# Mutating a nanobody against a SpoVT-AbrB domain protein

The starting design was a 125-residue nanobody directed at a SpoVT-AbrB domain-containing protein from Roseibacillus.

Target sequence: MGVPSQSLEGVADHKLDTKYRVAVPAAWRPASGQSVQLRLLRWKHLKVPVLRAMTHEAFEALIESIATNGDVPTGIRNAQKQAVYGESTSVTLNDQGKLTVPKRTAEDFGFEAGGAVHLIGRGRAFDLVSPAHMEELREKEREILESLYDSVDFG

Starting nanobody: QVQLVESGGGSVQAGGSLRLSCAASGNIDSIFAAGWFRQGPGKEREGVASISRELNLTYYTDSVKGRFTISQDNAKNTIYLQMNSLKPEDTAMYFCAGFVLEENPDTYKLTPVYWGRGTQVTVSS

Co-folded model of the target and the binder:
Amino acid sequence: MGVPSQSLEGVADHKLDTKYRVAVPAAWRPASGQSVQLRLLRWKHLKVPVLRAMTHEAFEALIESIATNGDVPTGIRNAQKQAVYGESTSVTLNDQGKLTVPKRTAEDFGFEAGGAVHLIGRGRAFDLVSPAHMEELREKEREILESLYDSVDFG
Amino acid sequence: QVQLVESGGGSVQAGGSLRLSCAASGNIDSIFAAGWFRQGPGKEREGVASISRELNLTYYTDSVKGRFTISQDNAKNTIYLQMNSLKPEDTAMYFCAGFVLEENPDTYKLTPVYWGRGTQVTVSS
């Protein structure tokens, strides 16, 4: 009940403060306005490093989707689940809408205190992206879009 | 499943403008990008413009650059094609398409998975 029920959409640009906190867009915050714990995953989007934040409910749905993927052998599914847990941690989104990023995690992903953070809505999650990785992500998406003439099958 | 419905087609004199809309419904979370294609009389279907859902990046074919603008309103799950300075050679059936990335980890290609029925645009001399 304390988290938005709508899809997380859009891009926001904020700064990481000296306590390693970043503002989350108001539309993405819990409707209650109360502090909440989120799962923060060390992740990749289009092979670009991102920090992916989601509710515990969305995280458990992700784990369940891995556990029930009948196209993948059980031993591999178990390894995938263990990797996802190992690449995640709990973080606080406080009642003032600030998300705390662990300092080591922020440094590993190229964030600096006082520096920019790009936030990208991903439906049931959002990504935190450093300026350098955001530029890399934009270039990769541009290349994919430019491939329309090469990849479209008109059937 | 995703359903795409185009609207806004019609007839217009050369130099005129039209705005096409494409409303999406269903499980749209699988869509990486959306775009417009067209097929003129006796011609193969060709790409026109595309837009990435999350980063709002755009791509245009050379023949429409500077004249056409693609945009999106993700709150309404709708993409638009503003067509200005229309020419008779822009006459075509215009199709909206939704794209999913192929799962090849070494190459990322857009595969059109969903197509609208199309809307006719006719530009008179």
């Amino acid at each position: 009940m304390g988290v938005p029920s709508q899809s997380l959409e859009g891009v926001a640009d904020h700064k990481l403060d000296t306590k390693y906190r970043v503002a989350v867009p108001a539309a993405w915050r819990p409707a209650s306005g109360q502090s909440v714990q989120l799962r923060l995953l060390r992740w990749k989007h289009l092979k670009v490093p991102v920090l992916r934040a989601m509710t515990h409910e969305a995280f458990e749905a992700l784990i369940e989707s891995i556990a029930t993927n009948g196209d993948v052998p059980t031993g591999i599914r178990n390894a995938q689940k263990q990797a996802v847990y190992g690449e995640s941690t709990s973080v606080t989104l406080n009642d003032q809408g600030k998300l705390t990023v662990p300092k080591r995690t922020a440094e590993d992903f190229g964030f600096e205190a006082g520096g920019a953070v790009h936030l990208i809505g991903r439906g049931r999650a959002f990504d935190l992206v450093s300026p350098a990785h955001m530029e890399e992500l934009r270039e990769k998406e541009r290349e994919i879009l430019e491939s329309l003439y090469d990849s479209v099958d008109f059937g | 499943q995703v359903q795409l419905v185009e609207s806004g087609g019609g007839s217009v004199q050369a130099g005129g403008s039209l705005r096409l809309s494409c409303a999406a419904s269903g499980n749209i979370d699988s869509i990486f990008a959306a775009g417009w294609f067209r097929q003129g009389p006796g011609k193969e279907r060709e790409g026109v413009a595309s837009i990435s859902r999350e980063l709002n990046l755009t791509y245009y074919t050379d023949s429409v650059k500077g004249r056409f603008t693609i945009s999106q309103d993700n709150a309404k799950n709708t993409i638009y094609l503003q067509m200005n300075s229309l020419k008779p050679e822009d006459t075509a059936m215009y199709f909206c398409a939704g794209f999913v990335l192929e799962e090849n980890p070494d190459t990322y290609k857009l595969t059109p998975v969903y197509w609208g029925r199309g809307t006719q645009v006719t530009v008179s001399s």

Residues are numbered sequentially along each chain, not by an antibody scheme. All structures and binding outcomes here were computed, and none was measured.

The nanobody lay along a helical stretch near the target's C-terminus. Its CDR2 covered target L137, R138, E141 and L145, while CDR3 met target I144, L148 and the loop holding L46 and K47. Framework residues F37, R45 and W115 gathered around F154 in the target's tail. Each step was compared with the baseline, the best design up to that point.

## Step 1: P105->G

P105 in CDR3 only grazed target K47. With glycine there, predicted binding was stronger, and the mutation entered the baseline. G105 was just as peripheral, but binder E54 gained a salt bridge to target R122, and S50 replaced S52 against target L145. A more flexible loop may have let the nanobody settle differently.

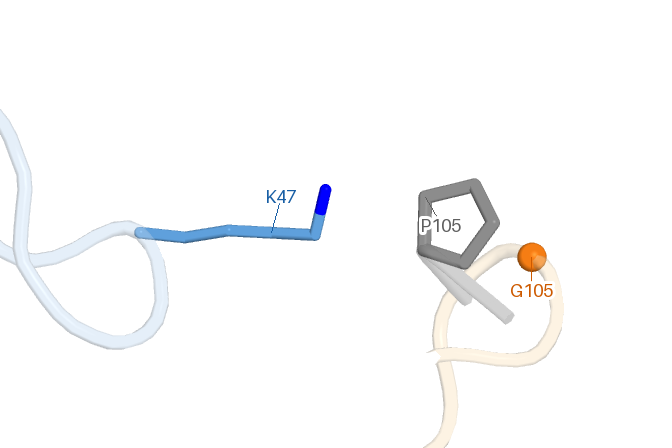
P105->G beside target K47, with the old side chain gray, the new one orange and target residues blue. Only one of the repeated predictions is pictured each time, with dashes for its possible hydrogen bonds; the discussion ignores those that don't recur across predictions.

## Step 2: A33->F

A33 in CDR1 made only faint contact with target L145. The phenylalanine variant was expected to be a weaker binder and was dropped. The ring reached target E141, I144 and L145, but binder F32 lost target I144, suggesting that the newcomer crowded its neighbor.

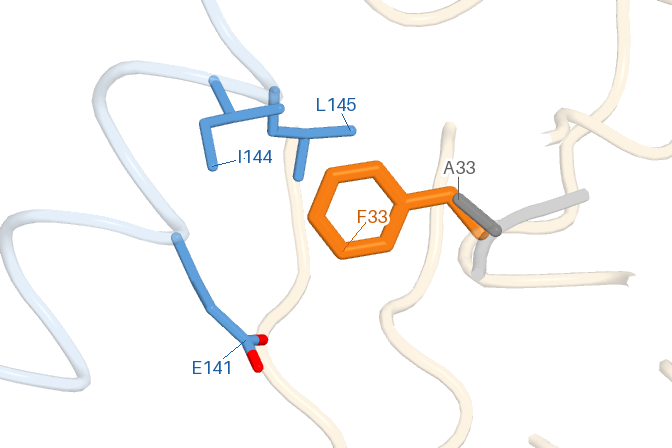
A33->F with target E141, I144 and L145.

## Step 3: Y108->M

Y108 in CDR3 rested on target L46 and I144. Methionine was predicted to be deleterious, so tyrosine stayed. M108 kept those partners and added target K47, leaving no lost contact to blame. A rigid ring may fill the space between loop and helix better than a flexible chain.

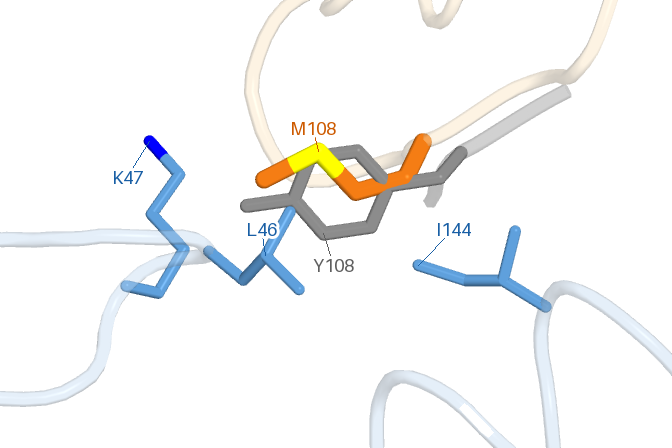
Y108->M with target L46, K47 and I144.

## Step 4: G35->L

G35, at the end of CDR1, had no consistent contact with the target. Leucine made predicted binding much stronger and was carried forward. It packed against target L148 and Y149, and the backbone of binder V48 and A49 gained hydrogen bonds to Y149. The side chain probably filled a hydrophobic gap, outweighing the loss of binder E54's salt bridge to target R122.

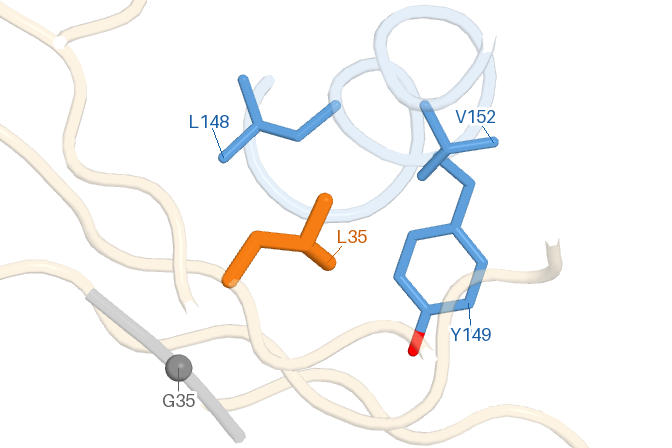
G35->L with target L148, Y149 and V152.

## Step 5: F32->L

F32 in CDR1 lay against target L46, E141 and I144. The change to leucine was predicted to be neutral and was not kept. L32 gave up E141 but held L46 and I144, so a smaller hydrophobic side chain apparently did the essential work.

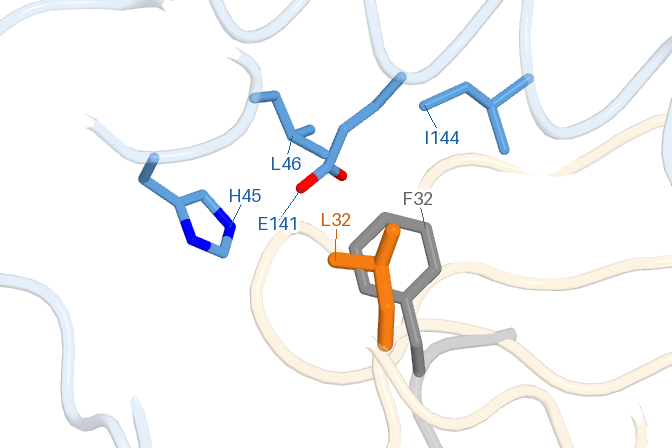
F32->L with target H45, L46, E141 and I144.

## Step 6: S50->M

S50 in CDR2 touched target L145 and hydrogen-bonded to its backbone. Predicted binding was far weaker with methionine, which was discarded. No reliable bound arrangement emerged, so its contacts could not be read. A long side chain may simply not fit this close to the helix.

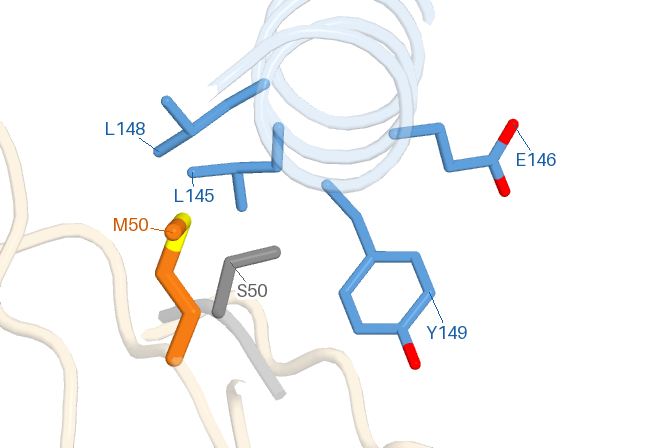
S50->M with target L145, E146, L148 and Y149.

## Step 7: S50->I

The same serine, with its hydrogen bond to target L145, was changed to isoleucine. This variant was expected to be a much weaker binder, and serine remained. I50 packed on target L145 and L148 but had no hydroxyl to offer, while binder L35 lost target Y149 and F32 lost target L46 and I144. Both replacements suggested that bulk here disturbs the surrounding fit.

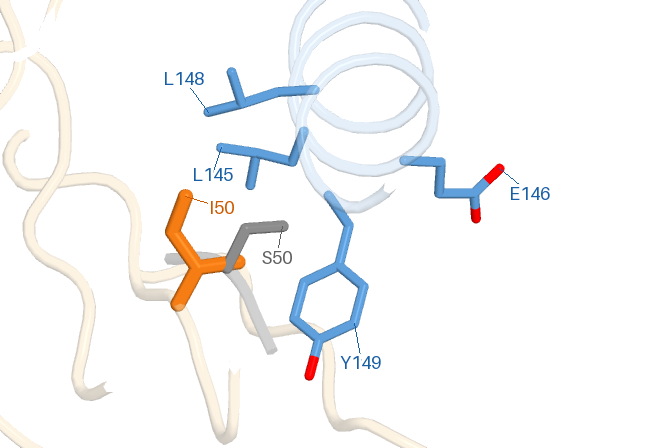
S50->I with target L145, E146, L148 and Y149.

## Step 8: T107->E

T107 in CDR3 just brushed target K47. Glutamate left predicted binding essentially unchanged, and the baseline stood. E107 stayed at the fringe and formed no salt bridge, a reminder that nearby opposite charges need not pair.

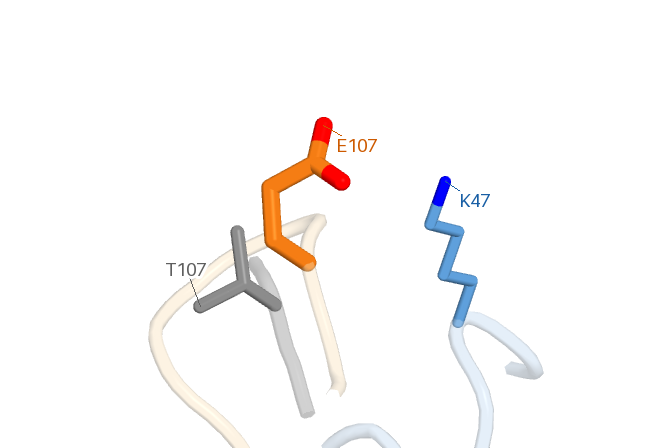
T107->E beside target K47.

## Step 9: L55->M

L55 in CDR2 sat against target M134, L137 and E141. Methionine gave weaker predicted binding and was set aside. It kept those contacts and also reached target I120 and R138, so the contacts did not explain the result. Leucine's branched shape may suit this patch better.

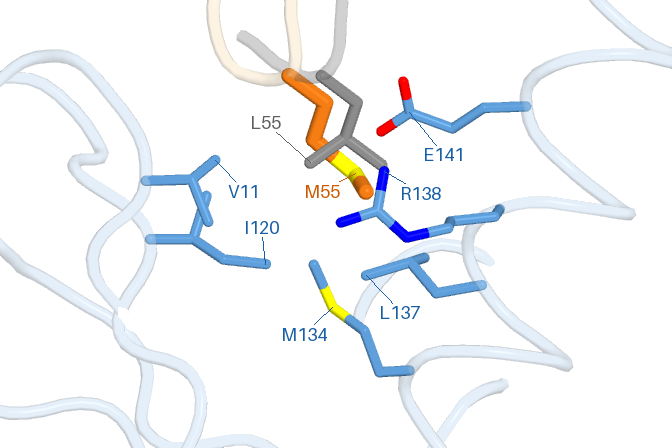
L55->M with target V11, I120, M134, L137, R138 and E141.

## Step 10: A33->T

In this baseline, binder A33 lightly touched target L145 and L148. Threonine was predicted to be strongly deleterious and was rejected. It packed on both leucines, but binder S50 lost its hold on target L145 and F32 lost target L46. As with phenylalanine, anything larger than alanine seemed to make contacts at its neighbors' expense.

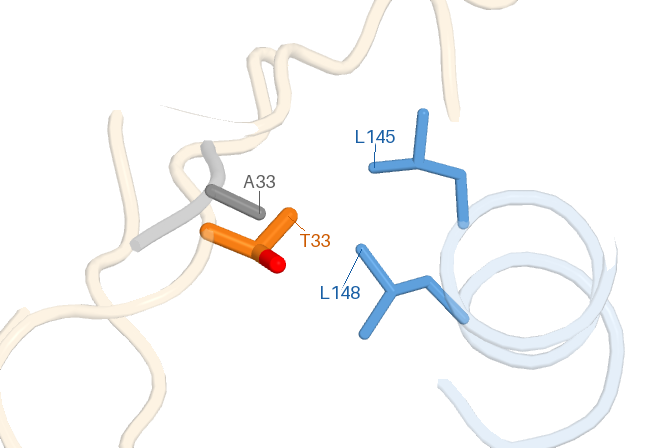
A33->T with target L145 and L148.

## Step 11: L57->V/E103->D

L57 in CDR2 leaned on target R138, while E103 in CDR3 touched target H45 and hydrogen-bonded to it and to the L46 backbone. The double mutant was expected to be a stronger binder and became the baseline. V57 contacted target R138, E141, R142 and L145, and D103 retained only the bond to L46. Binder Y108 also gained a hydrogen bond to target K140. Shorter side chains may have allowed a closer fit, but neither mutation was tested alone, so neither can take the credit.

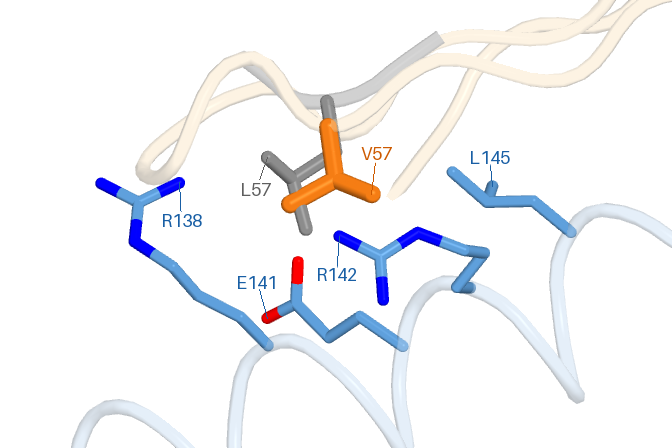
L57->V with target R138, E141, R142 and L145.

## Step 12: F99->I

F99 in CDR3 packed against target L148. Predicted binding was about the same with isoleucine, and phenylalanine was retained. I99 also met L148, suggesting that hydrophobic contact mattered more than aromaticity. Binder S50 lost its hydrogen bond to target L145 here, so that bond alone probably did not explain the sensitivity of position 50.

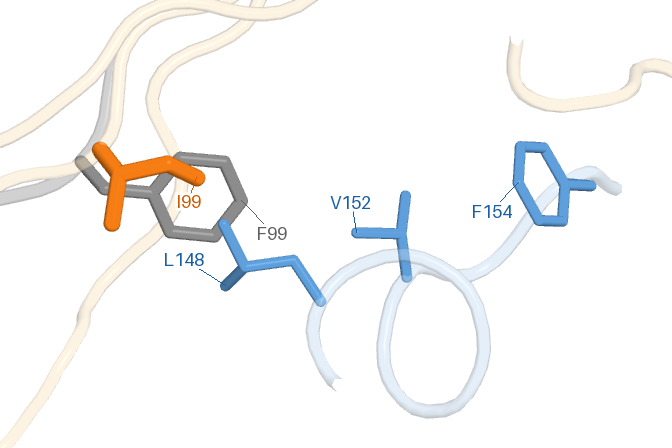
F99->I with target L148, V152 and F154.

## Step 13: E54->Q

E54 in CDR2 hydrogen-bonded to the backbone of target G10 and sat near the like charge of target E9. Glutamine was predicted to be neutral and was not adopted. It removed the repulsion and bonded instead to target R122 and the G121 backbone, apparently an even trade.

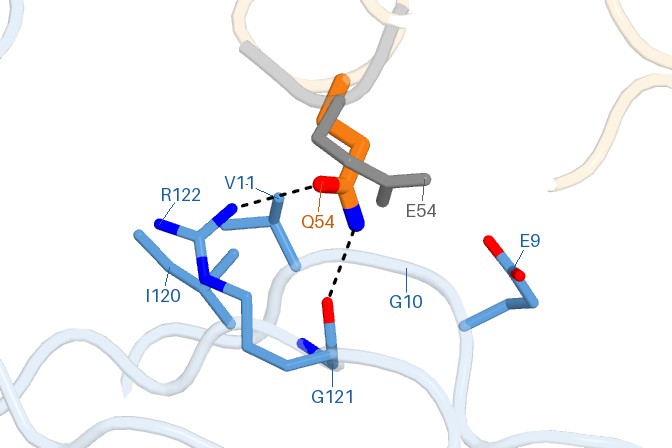
E54->Q with target E9, G10, V11, I120, G121 and R122.

## Step 14: D103->P

D103 in CDR3 hydrogen-bonded to the backbone of target L46. With proline, predicted binding was weaker, so aspartate stayed. P103 made no lasting target contact, and binder Y108 lost target K47 and its bond to K140. Both acidic residues had tethered CDR3 to the target loop, which proline's side chain cannot do, and its ring may also have reshaped CDR3.

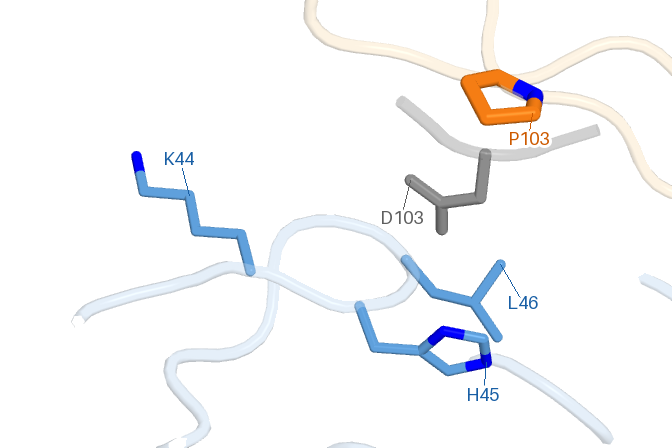
D103->P with target K44, H45 and L46.

## Step 15: S30->K

S30 in CDR1 did not engage the target. Lysine made no real difference to predicted binding and was left out. It found no partner either, as would be expected of a position facing solvent.

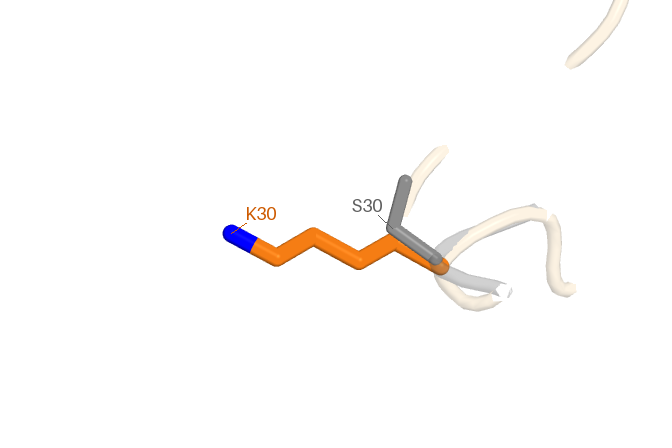
S30->K, with no target residue close enough to be drawn.

## The final design

The best design came from step 11 and carried G35->L/L57->V/E103->D/P105->G. Its predicted binding was much stronger than that of the start, and its interface was modelled with confidence.

Final nanobody: QVQLVESGGGSVQAGGSLRLSCAASGNIDSIFAALWFRQGPGKEREGVASISRELNVTYYTDSVKGRFTISQDNAKNTIYLQMNSLKPEDTAMYFCAGFVLEDNGDTYKLTPVYWGRGTQVTVSS

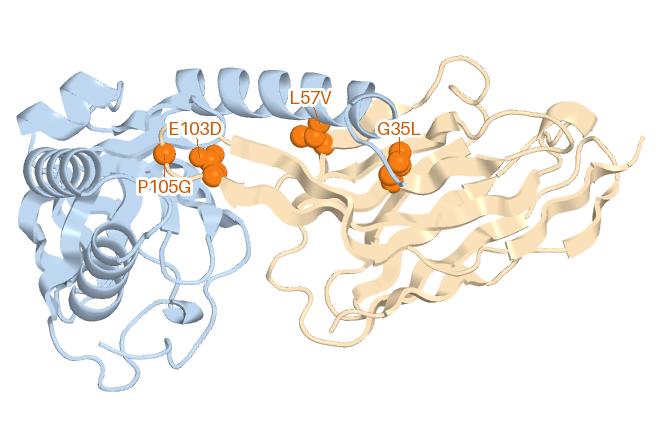
The final complex, with the target pale blue, the binder pale orange and side chains that differ from the start shown as orange spheres.

## What this target wants from a binder

The predictions favored hydrophobic cover along the target helix. Leucine at binder position 35, against target L148 and Y149, gave the largest predicted gain. Position 55 preferred leucine to methionine near target M134 and L137, and position 108 preferred tyrosine to methionine between target L46 and I144. Positions 32 and 99 accepted either phenylalanine or a branched aliphatic side chain. Binder F37, P112 and W115 surrounded target F154, though they were never varied.

In the loops, the predictions favored glycine over proline at binder position 105, and valine at 57 together with aspartate at 103, which bonded to the target L46 backbone. Charge changes at 30, 54 and 107 offered no predicted gain.

The changes to avoid were proline at 103 and larger side chains at 33 and 50, where alanine and serine suited the tight space beside target L145. Extra contacts were favored where they seemed to fill a gap, and disfavored where they displaced neighbors that already fit.